# Shaping a nanobody against a Wolbachia JAB domain

A tyrosine offers its aromatic ring from one strand of the target, a JAB domain-containing protein from Wolbachia. Neighboring strands add a mix of nonpolar and polar side chains, with charged residues nearby. All structures and binding outcomes here come from computation, and none is measured.

Target sequence, possibly one domain of the protein: MDSQVKADRYVRVNIGFSAKEAVQIIYLDKQNRLIRDEVYFGTIDEVHLSERKVVKKALSMEAASIILSHNHPGGSLEPSEDDKVMTRELVSACQGVGIELEDHIIMTDKGYCSFKEQRAVIN

Starting nanobody: QVQLVETGGGLVQPGGSLRLSCTASGFTVSKGVMTWYRQAPGKQRELVAVIQRKGGKTNYTDSVRGRFTISRDNTKNMVYLQMNSLKPEDTAVYYCNVLGYPSWGQGTQVTVSS

Predicted structure:
Amino acid sequence: MDSQVKADRYVRVNIGFSAKEAVQIIYLDKQNRLIRDEVYFGTIDEVHLSERKVVKKALSMEAASIILSHNHPGGSLEPSEDDKVMTRELVSACQGVGIELEDHIIMTDKGYCSFKEQRAVIN
Amino acid sequence: QVQLVETGGGLVQPGGSLRLSCTASGFTVSKGVMTWYRQAPGKQRELVAVIQRKGGKTNYTDSVRGRFTISRDNTKNMVYLQMNSLKPEDTAVYYCNVLGYPSWGQGTQVTVSS
């Protein structure tokens, strides 16, 4: 049995047709090259996506910046207070080690919201 | 609802070129971070190219940097992947998406062989 095929089917099924939230992170190096992305299923709180975990992973890859995204299936484009708090803490933690959080994007079935464009937490 | 349709795949010899297209409906491509992924047989799907919102900053993995170019046409609401100097290792189904969107298209098959 091919574990790669199972993992790919899991991602497609849960992201494409799921009512569940997912969090996606893109990691970039100092030359703005893609290192990789990661997908976690669940809300930001359910995934236990702490600023410490994100910074640790980013440093281990020698990332210079990251892009954070998550979806609100059938939900509001407005960032939740949890989203704002998590984003604020992540910006601070990343700045402390010389990593830039380039943006946090919320995706819904109605559109998207960029923290950077709203100048909410990210400049 | 957002729908993304990939076209332009085919059979090509090593060293050749292909241009993939992604037609978006229900979403304005300039407002999102647009992506291309590929999945080779027996391998995990991997992100290969990104074009960011406004300004069009682009990012590529090392395996395709200098050979592939992601772009978009905001008037046609389309995203492209120009693939040059193709290698057998580029053989895969290619998928277009917008970062954070939970749905995928059918993809388009690219086969590089002599």

Residues are numbered sequentially along each chain, without an antibody numbering scheme. Every substitution is in the nanobody, and each variant is compared with the working design, the best one so far.

## 1. L99V

What happens when CDR3 position 99 gets a shorter side chain? The modelled interface is about as good as before. Leucine rests against target Q24, I26 and S69, while valine keeps only I26. The pose shifts and the backbone of binder G100 gains a hydrogen bond to target S69, which may compensate. Leucine stays.

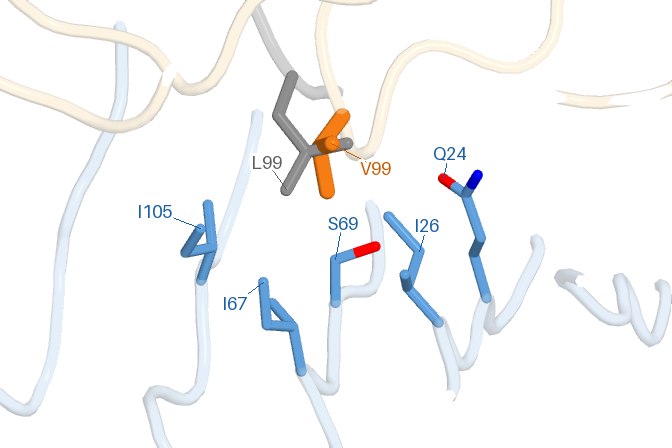
L99V near target Q24, I26 and S69, with the old side chain gray, the new one orange and target residues blue. Each close-up shows one of several predicted models, with close polar atoms joined by dashes; the text follows the consensus of the predictions, so the two can differ.

## 2. G100L

How does leucine fare in place of the neighboring CDR3 glycine? G100L is computed to be unfavorable. The backbone hydrogen bond to target Q24 survives, and leucine adds packing against A22, V23, Q24, S69 and H70. However, binder Y37 stops packing against target D37, so the added bulk may disturb the fit elsewhere.

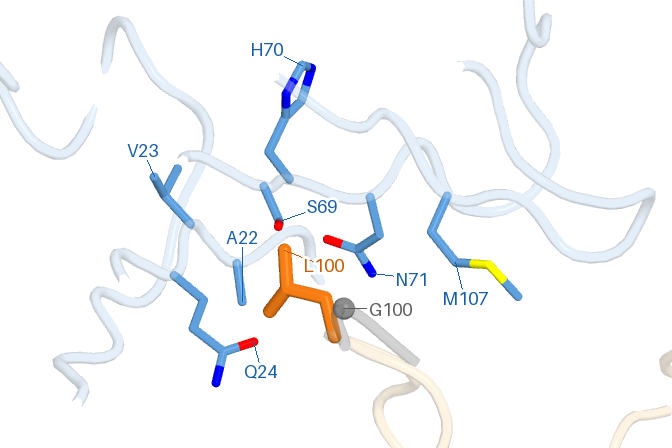
G100L beside target A22, V23, Q24, S69 and H70.

## 3. V33I

What does an extra carbon do at CDR1 position 33? The variant is expected to be a stronger binder. Valine only grazes target I105, whereas isoleucine lightly touches both I67 and I105. A little more reach toward these nonpolar strand residues plausibly helps. V33I enters the working design.

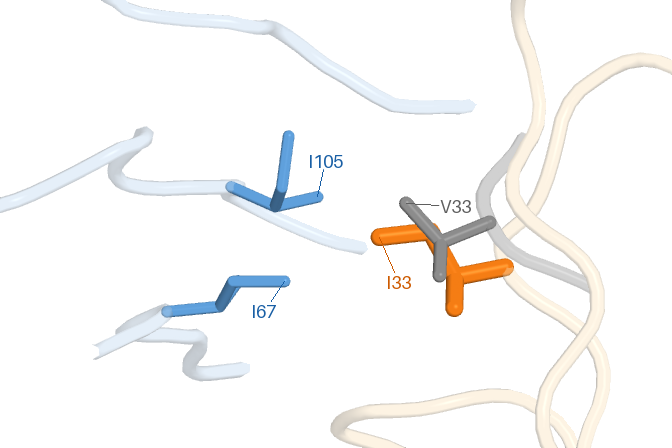
V33I with target I67 and I105.

## 4. R53Y

Can tyrosine stand in for arginine in CDR2? The substitution is computed to be neutral. Arginine packs against and hydrogen-bonds to target Y112, and forms a salt bridge with E117. Tyrosine lies against both and hydrogen-bonds to S114, while binder K57 gains a salt bridge to target E102. These exchanges appear to balance, and arginine stays.

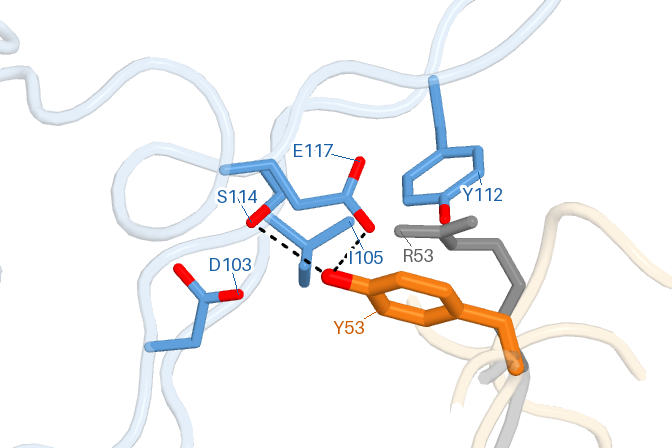
R53Y among target Y112, S114 and E117.

## 5. L99D

What does a negative charge do at position 99? The modelled interface deteriorates sharply. Leucine's packing against target Q24, I26 and S69 gives way to a complex that cannot be placed reliably. Burying a carboxylate near I26, without a positive partner, is a likely cost.

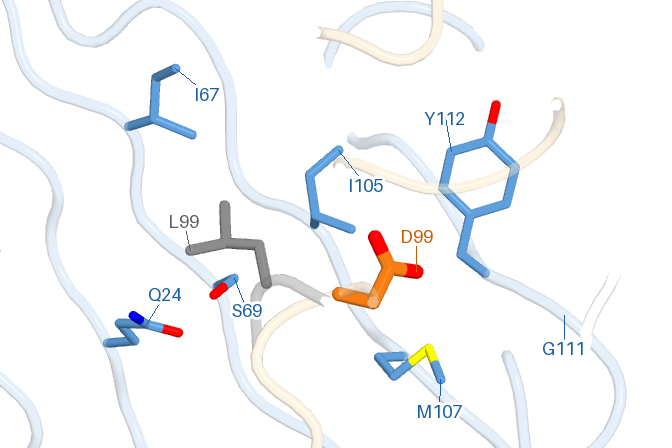
L99D laid onto the working design's pose, near target Q24, I67 and S69.

## 6. L99T

How does threonine compare with leucine here? Predicted binding is essentially unchanged. Threonine gives up target I26 but still packs against Q24, and its hydroxyl may make up the difference through a hydrogen bond to S69. Binder V2 also replaces F27 against target M107. Leucine is retained.

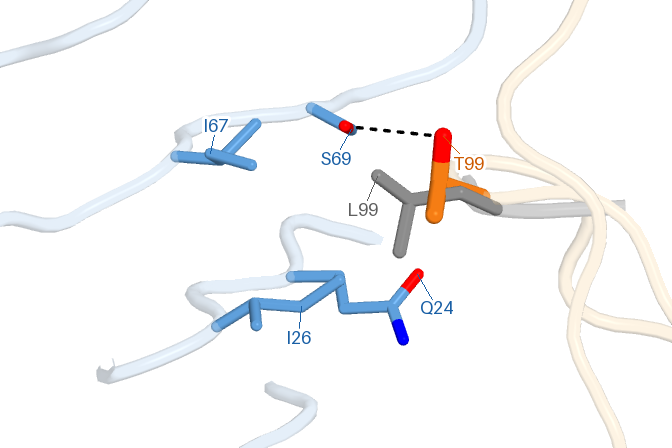
L99T with target Q24, I26 and S69.

## 7. N59D

What follows when an amide in CDR2 becomes an acid? N59D is expected to be a much weaker binder. Asparagine sits against target L28 and L34 and hydrogen-bonds to the backbone of N32, whereas aspartate yields no dependable pose. It probably suffers from placing charge beside leucines and from losing the amide's hydrogen-bond donor.

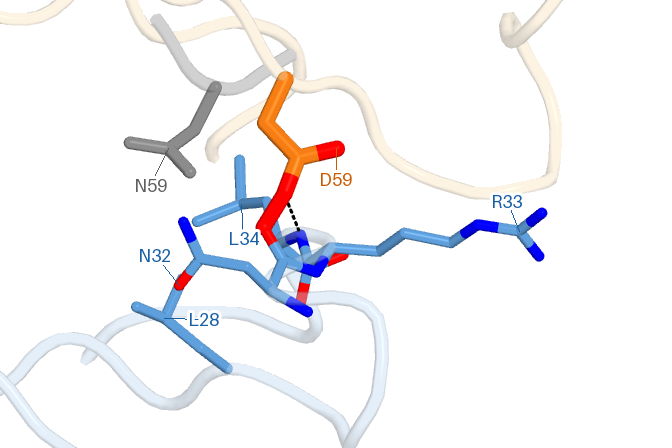
N59D beside target L28, N32 and L34.

## 8. V50F

How does an aromatic ring fare at CDR2 position 50? The modelled interface deteriorates. Valine contacts target L34, and phenylalanine extends this to I26, L28 and I67, while binder I33 settles against target I105. Yet binder N59 loses its packing against L34, and binder D62 loses its salt bridge to target R33. The ring may be displacing its neighbors.

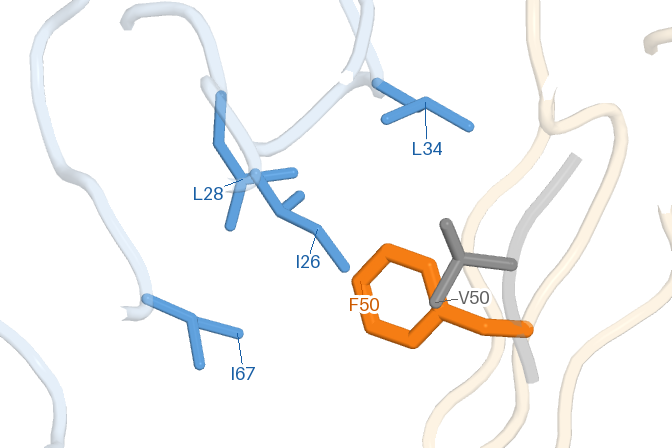
V50F among target I26, L28, L34 and I67.

## 9. L99M

What does an unbranched side chain offer at position 99? L99M is computed to be favorable. Methionine keeps leucine's contacts with target Q24, I26 and S69 and also reaches I67 and L68, although binder V98 leaves target M107. Its flexible, nonpolar chain seems to follow the strand surface more closely. The working design now carries V33I + L99M.

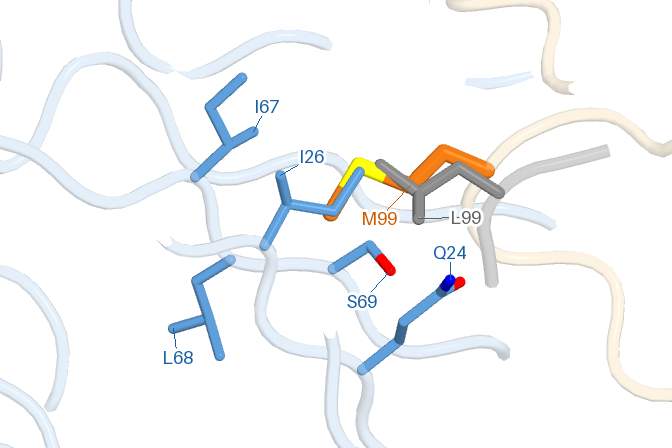
L99M with target Q24, I26, I67, L68 and S69.

## 10. G32A

What does a methyl group change at CDR1 position 32? The modelled interface holds steady. Glycine only brushes target Y112, while alanine packs against it. Binder I33 gains packing against target I105, but binder F27 loses Y112, suggesting an even trade. Glycine stays.

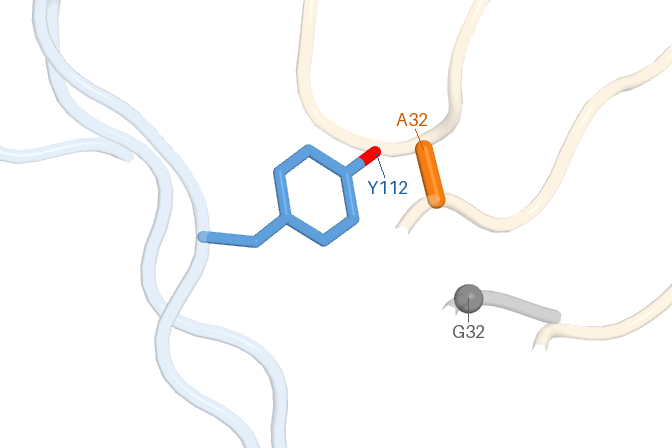
G32A next to target Y112.

## 11. G32N

How does asparagine do in the same place? The variant is expected to be a weaker binder. Where glycine skims target Y112, asparagine makes only faint contact with M107 and Y112, and binder F27 again loses Y112. Since alanine shares that loss without penalty, the likelier problem is a larger polar group that supplies little packing in return.

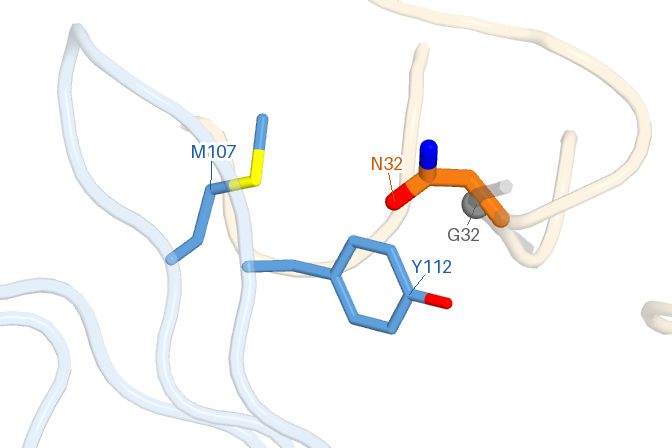
G32N near target M107 and Y112.

## 12. G32D

What about aspartate at position 32? G32D is computed to be unfavorable. It trades glycine's light touch on target Y112 for marginal contact with M107 and Y112, and binder F27 comes away from Y112. The resemblance to asparagine points to size or polarity more than to charge alone.

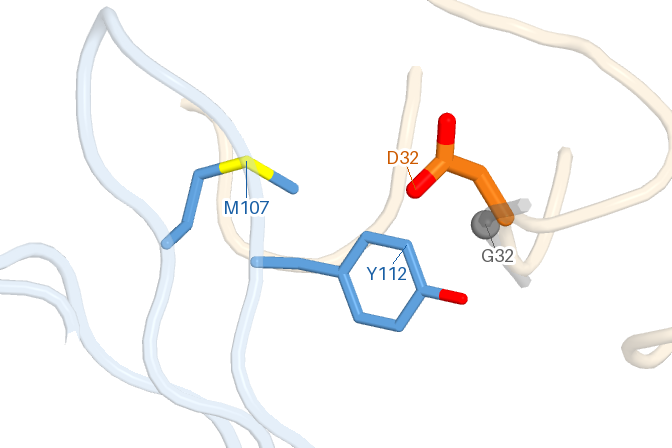
G32D near target M107 and Y112.

## 13. M99N

What happens with a neutral amide at position 99? The modelled interface deteriorates greatly. Asparagine packs against and hydrogen-bonds to target S69 but gives up methionine's contacts with Q24, I26, I67 and L68. Binder F27 and Y101 also lose target Y112 and M107, respectively. Threonine's hydrogen bond to S69 came without such a penalty, perhaps because threonine retains a nonpolar methyl group.

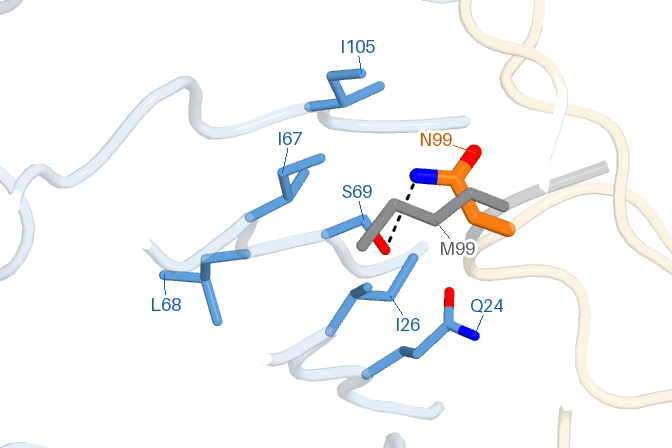
M99N with target Q24, I26, I67, L68 and S69.

## 14. K57H

How much does the lysine at CDR2 position 57 matter? K57H is computed to make little difference. Lysine packs against and hydrogen-bonds to target N32, whereas histidine finds no consistent partner. That loop contact therefore seems to contribute little. The working design keeps lysine.

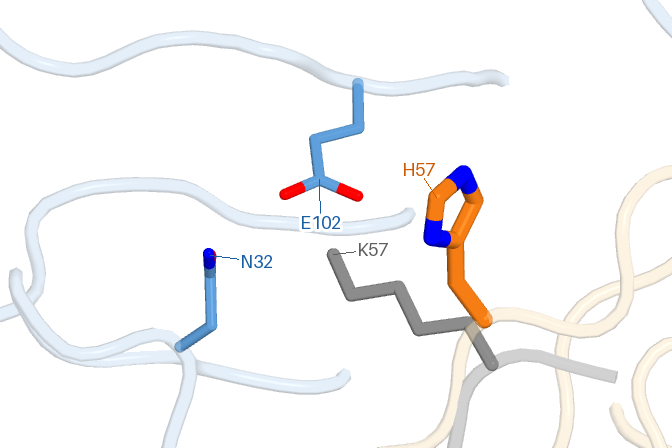
K57H near target N32 and E102.

## 15. M99P

How does proline behave at position 99? The variant is expected to be a far weaker binder. Methionine's broad packing dwindles to glancing contacts with target Q24, I26, S69 and M107. Elsewhere, binder I33 and V98 gain packing against target I105 and M107, and binder Q52 hydrogen-bonds to target E102. These gains do not compensate, possibly because proline both lacks reach and constrains the CDR3 backbone.

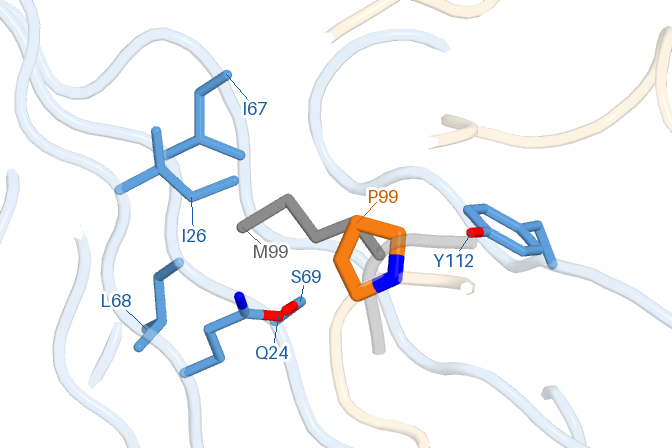
M99P with target Q24, I26, S69 and Y112.

## 16. R53W

What does tryptophan bring to position 53? The modelled interface is comparable. In the current working design, arginine forms salt bridges with target D103 and E117, packs against Y112 and E117, and hydrogen-bonds to S114. Tryptophan simply lies against Y112, S114 and E117, so its broad ring may offset the lost polar bonds. Arginine remains.

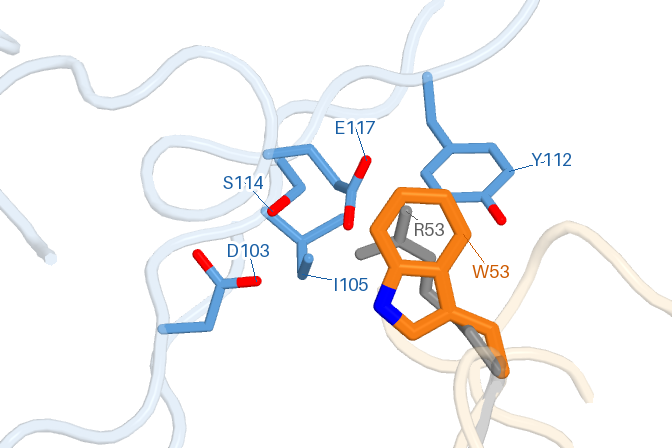
R53W among target D103, Y112, S114 and E117.

## 17. R53K

How does lysine compare with that arginine? The variant is expected to bind about equally well. Lysine loses the salt bridge to target D103 but preserves the one to E117, the hydrogen bond to S114 and the packing against Y112 and E117. The D103 pairing appears dispensable, and the working design is unchanged.

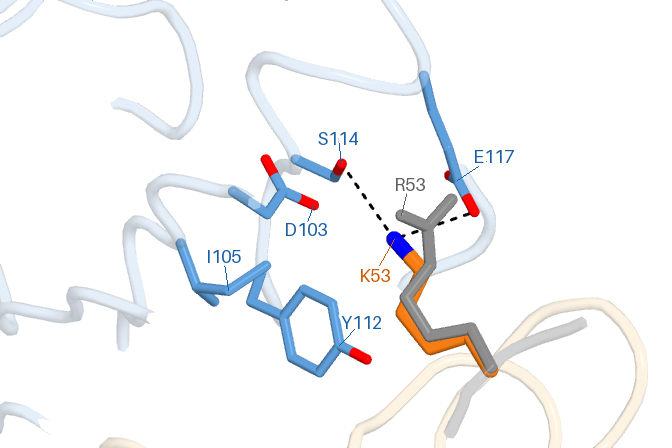
R53K among target D103, Y112, S114 and E117.

## 18. I33M

What does methionine do at position 33? I33M is computed to be unfavorable. Isoleucine now packs against target I67, and methionine contacts both I67 and I105. The contacts alone do not explain the decline, though the branched, less flexible isoleucine may fit this space better.

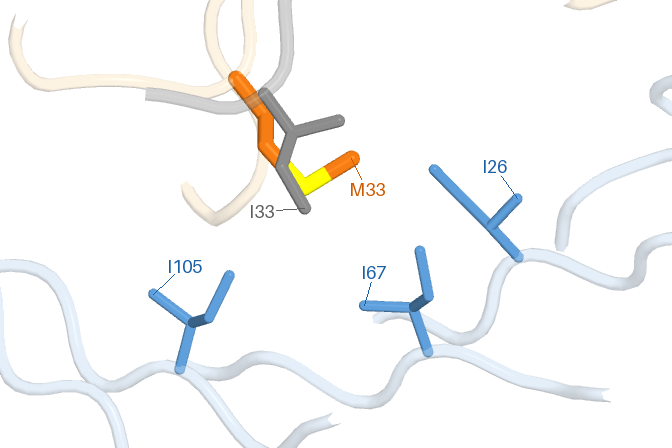
I33M with target I26, I67 and I105.

## The resulting design

The best design overall carries V33I + L99M. It has a confidently modelled interface and is expected to be a stronger binder than the starting nanobody.

Final sequence: QVQLVETGGGLVQPGGSLRLSCTASGFTVSKGIMTWYRQAPGKQRELVAVIQRKGGKTNYTDSVRGRFTISRDNTKNMVYLQMNSLKPEDTAVYYCNVMGYPSWGQGTQVTVSS

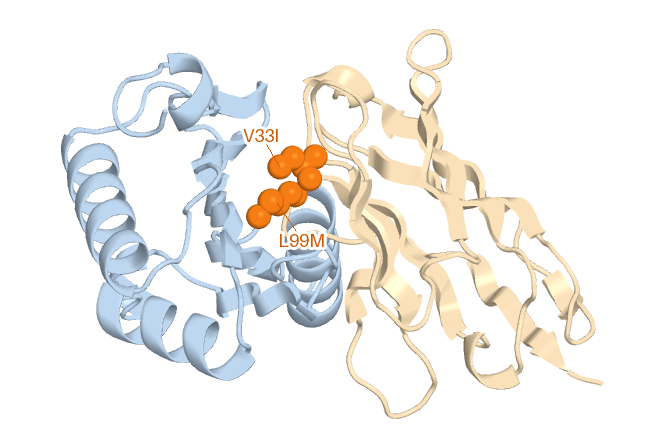
The final complex, with the target pale blue, the nanobody pale orange and the side chains that differ from the start as orange spheres.

## What this target wants from a binder

The predictions favor well-fitted nonpolar packing on the target's strands. Methionine is preferred at binder position 99, spanning target Q24, I26 and I67 through S69. Leucine, valine and threonine are workable there, while aspartate, asparagine and proline are strongly disfavored. Isoleucine is preferred at position 33, against target I67.

Around target L28, N32 and L34, the models favor keeping binder N59 as an amide and V50 compact. They also favor glycine at 100, and glycine or alanine at 32 beside target Y112. Position 53 accepts long basic or aromatic side chains that cover Y112 and E117, and position 57 tolerates histidine. Binder F27, Y37, L47, Y60, D62 and Y101 also support the modelled interface, but their alternatives are untested.

The predictions argue against acids at 32, 59 and 99, and against adding bulk merely to touch more of the target: G100L, V50F and I33M all widen their contacts yet are expected to bind more weakly.